# Nanobody variants against a Limoniibacter endophyticus surface antigen domain

The target was the surface antigen domain-containing protein of Limoniibacter endophyticus.

Target sequence: MSVMGSAKQPPVDTDVRTGAVVSSSPAVDSAASSDMFTIRNAVTSTDLEQAAVQPLAWANAETGSRGIIEKIQQYEEQNRLCRKFEVLRESYKGVAMFDGDACVANNGEWMVRRFEQR

Starting nanobody, numbered sequentially along the chain: QVQLQESGGGLVQAGGSLRLSCAASERISSFKVMGWFRQGPGKEREFAAAIYILLGGIYYADSVKGRFTISRDNDKNTVYLQMNSLKPDDTAVYYCAAVTEFISQSDLKPSGFDYWGQGTQVTVSS

The predicted pose of the binder on its target:
Amino acid sequence: MSVMGSAKQPPVDTDVRTGAVVSSSPAVDSAASSDMFTIRNAVTSTDLEQAAVQPLAWANAETGSRGIIEKIQQYEEQNRLCRKFEVLRESYKGVAMFDGDACVANNGEWMVRRFEQR
Amino acid sequence: QVQLQESGGGLVQAGGSLRLSCAASERISSFKVMGWFRQGPGKEREFAAAIYILLGGIYYADSVKGRFTISRDNDKNTVYLQMNSLKPDDTAVYYCAAVTEFISQSDLKPSGFDYWGQGTQVTVSS
């Protein structure tokens, strides 16, 4: 019963719902988490043959962020299907590149292992 | 072989306007980012404006925001820099630059770009 941490704790809605957080940095983690899930969904639902020949656009209406995913490569690790990718993310903070990696967990869901700004 | 050629430089009085053009030898869709840099007398080359070709995102240096506008014409393989409300401090050689890989906004600096034009002189007199 202990593996469902993400299902119980939506990482961004609690902070966003108040709108009153005036700190210069807390909204960044919420927006980056929401963008990460949008990007994960785009990476994991795409046709790899199409992604190999053209960039994959993404957009998150909740945050206003958008960008491009490139270099999606699928591989296996310890019998888990994984995808690694590069992301250009344009957000209210500007444009940054990220490296990402996601694998299929035991429950069949894709879980992001790495989403790091360059 | 990629070539970038600037034009439109010249002498203009303070408060005036100029429009620079950068013609590319290839379709501008071959690039991820194109931009304008400038080098004033005795100064290092500095960022002025850039456009992310696929996304359309546009970024300016603080010193030119509200006065300069970057734009493009895909059919003419050309990127433009409209410069309004020119000041003597805008006097510089202006360079067009391009890169074929995506770069972060923090890499909007000379080392982030692979292809360069020869430059066009802009002189703003008092």
């Amino acid at each position: 019963m202990s593996v469902m941490g993400s299902a119980k704790q939506p990482p961004v809605d609690t902070d966003v719902r108040t709108g009153a957080v005036v700190s210069s940095s807390p909204a960044v983690d919420s927006a980056a988490s929401s963008d990460m899930f949008t990007i994960r969904n785009a990476v994991t639902s795409t046709d790899l043959e199409q992604a190999a020949v053209q960039p994959l656009a993404w957009a998150n209406a909740e945050t206003g962020s958008r960008g491009i995913i490139e270099k999606i490569q699928q591989y296996e690790e310890q019998n888990r299907l994984c995808r690694k990718f590069e992301v250009l993310r344009e957000s209210y903070k500007g444009v940054a590149m990220f490296d990402g990696d996601a694998c299929v967990a035991n429950n069949g869901e894709w879980m992001v292992r790495r989403f790091e700004q360059r | 072989q990629v070539q970038l050629q600037e034009s439109g430089g010249g002498l203009v009085q303070a408060g005036g306007s100029l429009r620079l053009s950068c013609a590319a030898s290839e379709r501008i869709s071959s690039f991820k980012v194109m931009g304008w840099f400038r080098q004033g007398p005795g100064k290092e080359r500095e960022f002025a404006a850039a456009i992310y070709i696929l996304l359309g995102g546009i970024y300016y240096a603080d010193s030119v925001k509200g006065r300069f506008t970057i734009s493009r014409d895909n059919d003419k393989n050309t990127v433009y820099l409209q410069m309004n409300s020119l000041k003597p401090d805008d006097t510089a050689v202006y360079y067009c630059a391009a890169v074929t890989e995506f770069i972060s906004q923090s890499d909007l600096k000379p080392s982030g770009f692979d292809y360069w034009g020869q430059g066009t002189q802009v002189t703003v007199s008092s």

All structures and binding outcomes described here were computed by a predictive model, and none was measured.

## 1. L54->G

L54, in CDR2 of the starting nanobody, rested against target residues P55 and I68. Changing it to glycine was predicted to diminish binding sharply, so the starting design remained the reference. The variant could not be placed reliably on the target. Glycine probably gave up a hydrophobic contact while also making the loop more flexible.

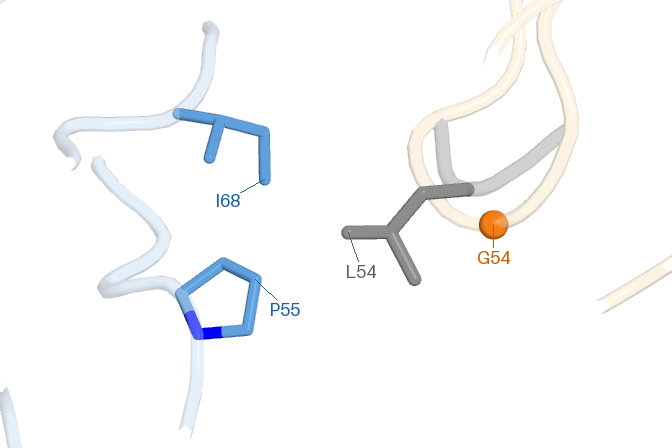
L54->G laid onto the reference pose, with the old side chain in gray, the new residue in orange and target P55 and I68 in blue. The close-ups each come from a single predicted structure, whose polar contacts are dashed; some don't hold up in repeat predictions, and the text doesn't count them.

## 2. F102->R

Arginine replaced F102 in CDR3, whose ring lay against target I68, E70, L88 and M97. This variant was expected to be a much weaker binder than the reference and was dropped. No dependable binding mode emerged. Although arginine could in principle pair with target E70, its long, charged side chain may have suited the hydrophobic neighbors poorly.

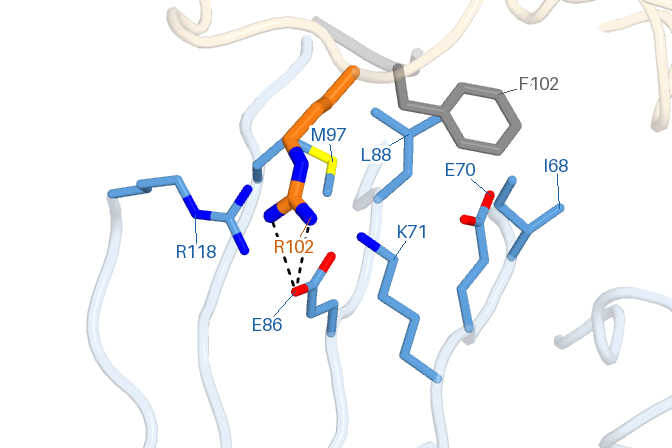
F102->R among target residues I68, E70, K71, E86, L88, M97 and R118.

## 3. I103->D

I103 in CDR3, which only grazed target L88 and M97, became aspartate. The change was predicted to be strongly deleterious and was not kept. The modelled complex was uncertain, and such light contacts hardly explained so large a loss. Possibly isoleucine supported the loop's shape, or a charge was costly beside these nonpolar residues.

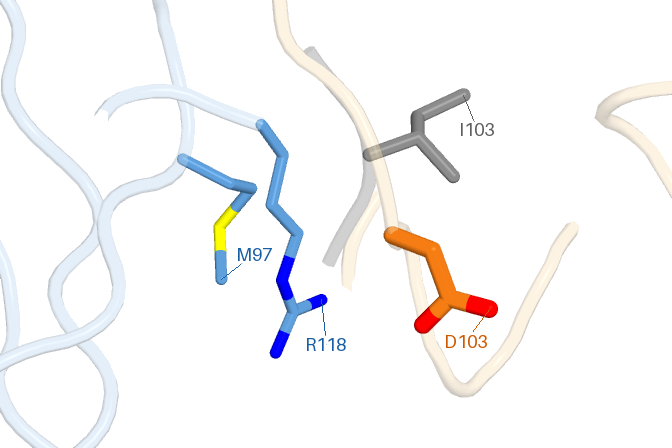
I103->D laid onto the reference pose, near target M97 and R118.

## 4. S104->I

S104 in CDR3 sat against target A96 and hydrogen-bonded to the backbone of M97. With isoleucine there, predicted binding was greatly reduced, and serine stayed. The new contacts could not be assigned with confidence. Isoleucine has no hydroxyl to offer, and its branched bulk may have prevented a close approach to the target strand.

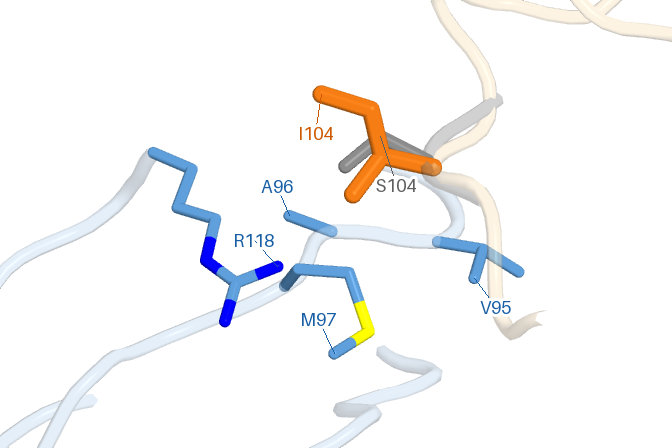
S104->I laid onto the reference pose, beside target V95, A96, M97 and R118.

## 5. G56->R

Arginine was introduced at G56, a CDR2 residue in marginal contact with target R66. The change was expected to reduce affinity and was set aside. The nanobody's position became uncertain. One plausible cause was repulsion between the added positive charge and target R66.

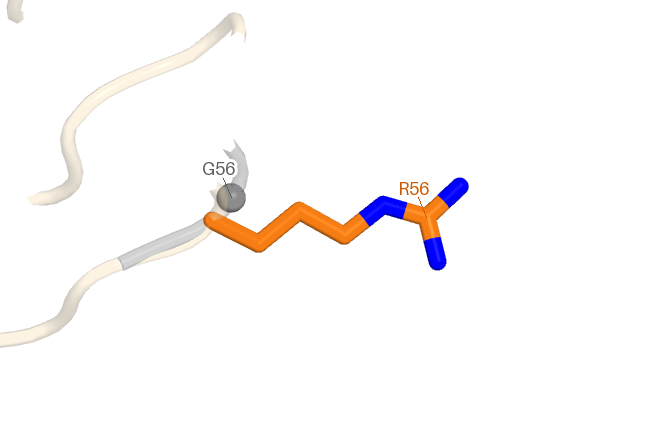
G56->R, with no target residue close enough to be drawn.

## 6. Y52->F

This change removed the hydroxyl from Y52 in CDR2, which leaned on target L88 and V95. Predicted binding was much reduced, leaving the reference as it was. No trustworthy complex was obtained. The old contacts did not explain the loss, since phenylalanine retains the ring, though the hydroxyl might have helped organize the nanobody's own loops.

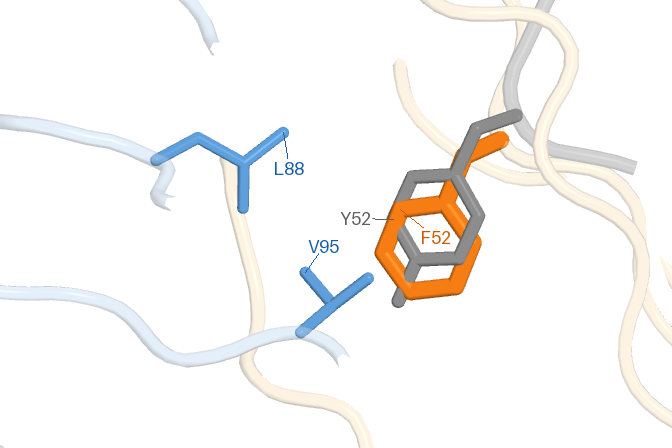
Y52->F next to target L88 and V95.

## 7. K32->M

K32 in CDR1 formed a salt bridge with target E70. Methionine in its place was predicted to be highly deleterious, and lysine was retained. The variant had no well-defined placement. Because methionine is similar in size but uncharged, the lost charge pairing was the likely cause.

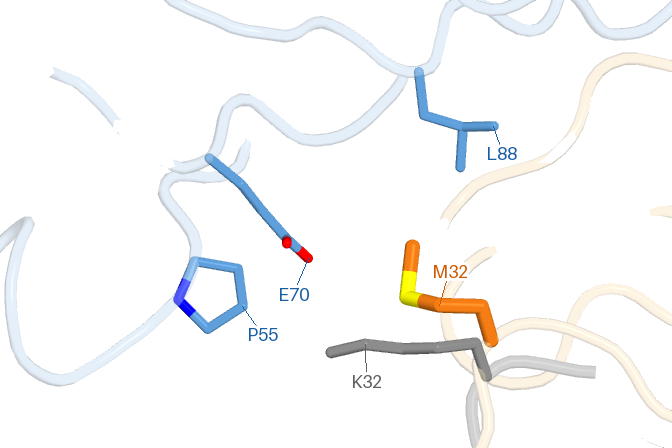
K32->M with target P55, E70 and L88.

## 8. Q105->D

Aspartate replaced Q105 in CDR3, which packed against target V95 and hydrogen-bonded to its backbone through both main chain and side chain. The change was expected to reduce affinity severely and was discarded. The prediction did not settle on a credible arrangement. Aspartate is shorter and lacks glutamine's amide donor, so it probably lost the side-chain bond and may have unsettled the backbone pairing too.

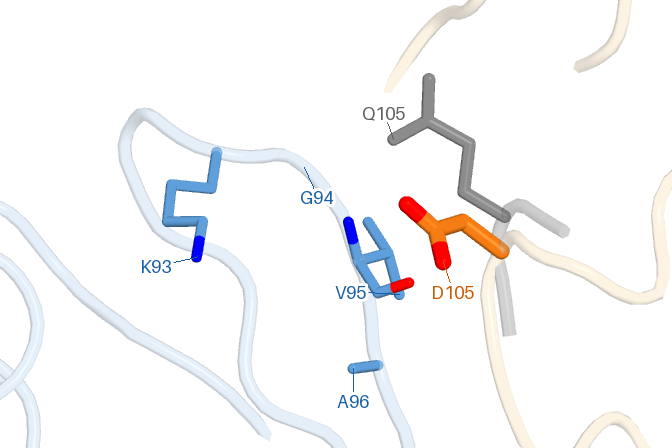
Q105->D laid onto the reference pose, alongside target K93, G94, V95 and A96.

## 9. L55->W

L55 in CDR2 made a backbone hydrogen bond to target R66 and nestled among R66, G67, I68 and L88. The tryptophan variant was expected to be a far weaker binder, so leucine remained. Its docking was too uncertain to interpret. The large, rigid indole probably did not fit the space that accommodated leucine.

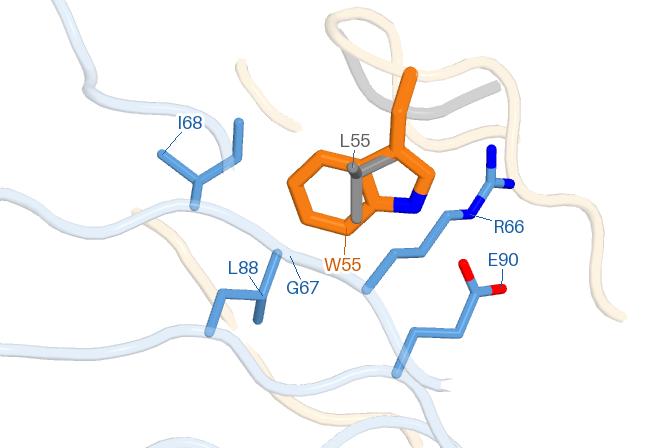
L55->W laid onto the reference pose, with target R66, G67, I68, L88 and E90.

## 10. F102->T

Threonine took the place of F102, the CDR3 residue covering target I68, E70, L88 and M97. This was predicted to diminish binding, and the reference stood. No reliable set of new contacts was available. The short, branched side chain may have surrendered the ring's packing without reaching a polar partner in return.

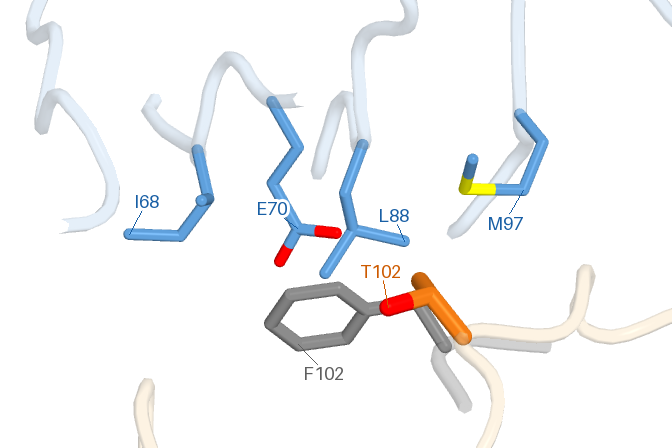
F102->T facing target I68, E70, L88 and M97.

## 11. G56->D/D114->A

G56 in CDR2, which brushed target R66, became aspartate, while D114 in CDR3, which had no persistent target contact, became alanine. Together the changes were predicted to be beneficial, and this variant became the reference. D56 still only skimmed R66, and A114 did not engage the target, so direct contacts left the gain unexplained. A favorable charge near R66 or an altered CDR3 conformation was conceivable, but this variant could not separate the two changes.

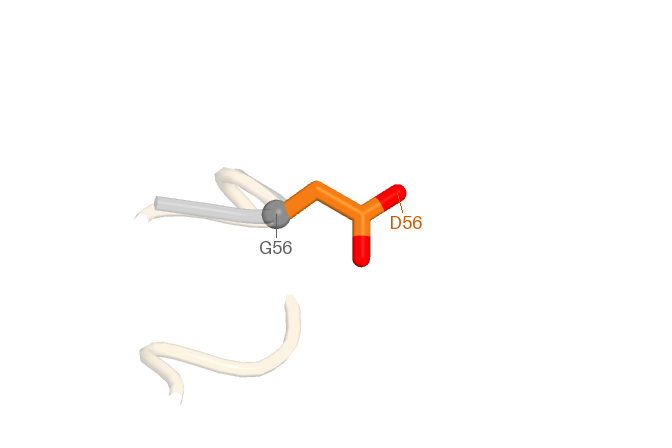
G56->D, with no target residue near enough to be shown.

## 12. F102->N

In the new reference, F102 was changed to asparagine, removing the CDR3 ring from target I68, E70, L88 and M97. Predicted binding was greatly improved, and the change was carried forward. N102 hydrogen-bonded to target E70 and still packed against L88 and M97, while nanobody L55 regained the packing on target R66 seen in the starting design. Asparagine seemed to have the length and geometry to satisfy E70 without leaving the hydrophobic patch, a combination that threonine and arginine apparently lacked.

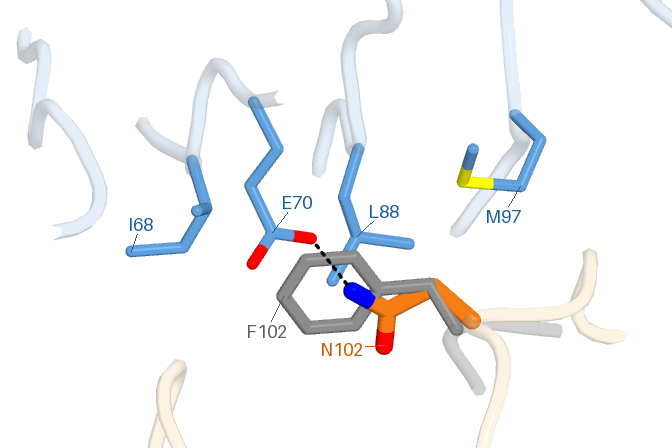
F102->N facing target I68, E70, L88 and M97.

## 13. G57->S

G57 in CDR2 made only glancing contact with target R66 and E90. Serine at this position was expected to enhance affinity, and it joined the reference. S57 formed hydrogen bonds with both R66 and E90. A hydroxyl can accept from arginine and donate to glutamate, which likely let this small residue link the two without crowding them.

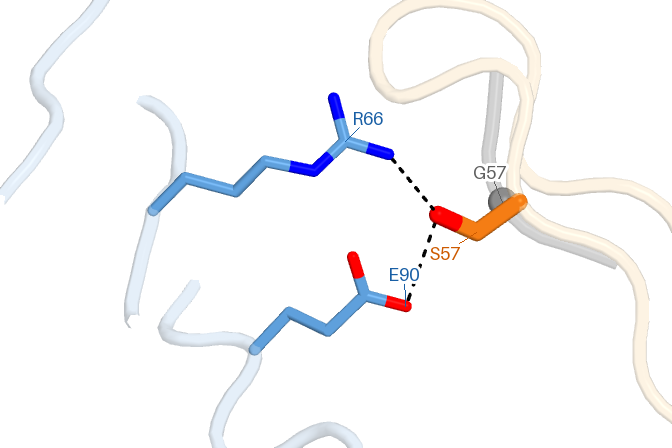
G57->S with target R66 and E90.

## 14. I103->Y

Tyrosine replaced I103 in CDR3, which in this reference lightly touched target L88, V95 and M97. The change was predicted to diminish binding substantially and was not adopted. The nanobody was modelled in a different pose, with Y103 against target P26, A27 and V28. The ring may have been incompatible with the original arrangement. Taken with the aspartate result, this suggested that isoleucine mattered more than its faint contacts implied.

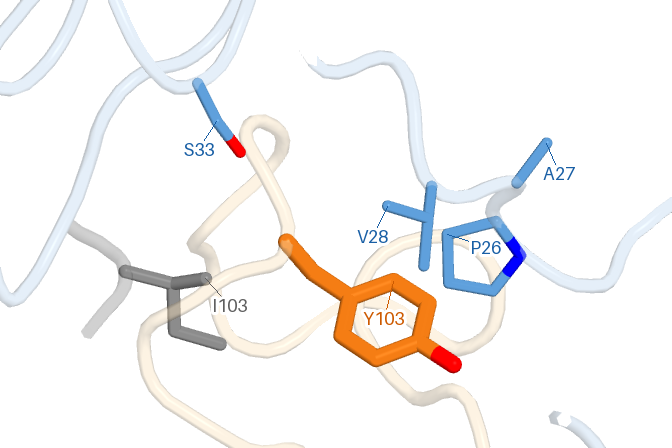
I103->Y with the reference nanobody laid onto the new pose, near target P26, A27, V28 and S33.

## 15. D56->G

D56 in CDR2, by now without any consistent target contact, was returned to glycine. Predicted binding was essentially unchanged, and the reference kept its aspartate. G56 likewise made no lasting contact. Aspartate therefore seemed dispensable here. This hinted that D114->A had contributed to the gain in variant 11, although the intervening changes at nanobody positions 57 and 102 left that uncertain.

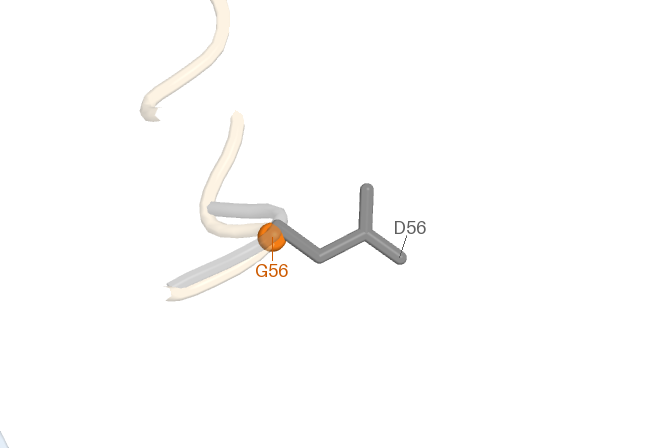
D56->G, with no target residue lying close enough to appear.

## The resulting design

The best design was variant 13, carrying G56->D/G57->S/F102->N/D114->A. It was expected to be a much stronger binder than the starting nanobody, and its interface was modelled with confidence.

Final sequence: QVQLQESGGGLVQAGGSLRLSCAASERISSFKVMGWFRQGPGKEREFAAAIYILLDSIYYADSVKGRFTISRDNDKNTVYLQMNSLKPDDTAVYYCAAVTENISQSDLKPSGFAYWGQGTQVTVSS

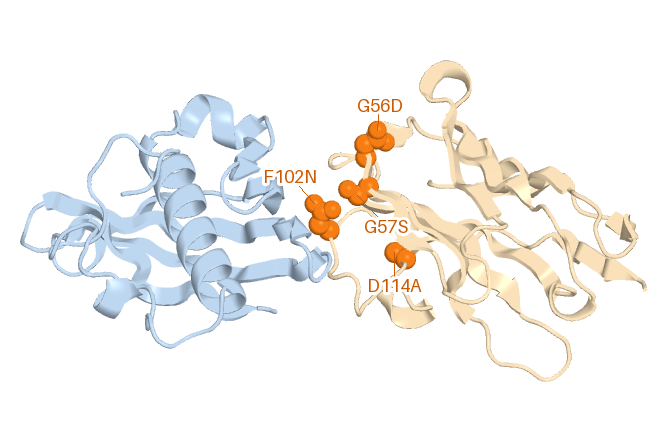
The whole final complex, with the target in pale blue, the nanobody in pale orange and the side chains that differ from the start as orange spheres.

## What this target wants from a binder

The predictions favored closely fitted hydrophobic packing on the target's strands, surrounded by specific polar contacts. In CDR2, this meant Y52 against target L88 and V95, L54 against P55 and I68, and L55 against R66, G67, L88 and E90. A small hydroxyl side chain at nanobody position 57 linked target R66 and E90. In CDR1, the positive charge of K32 paired with target E70.

In CDR3, the predictions preferred a compact amide at 102 for hydrogen bonding to target E70, isoleucine at 103, and S104 and Q105 for bonding to the target backbone at M97 and V95. Nanobody Y59 hydrogen-bonded to target E90, and nanobody E101 formed a salt bridge with target K71 while lying near the like-charged E86, but neither position was varied.

The predictions argued against arginine at nanobody positions 56 or 102, threonine at 102, aspartate at 103 or 105, and added bulk at 55, 103 or 104. They also disfavored removing the L54 side chain, the Y52 hydroxyl or the K32 charge. The gains that could be traced to a single change came from small, neutral polar side chains that reached charged target residues while leaving most of the surrounding packing in place.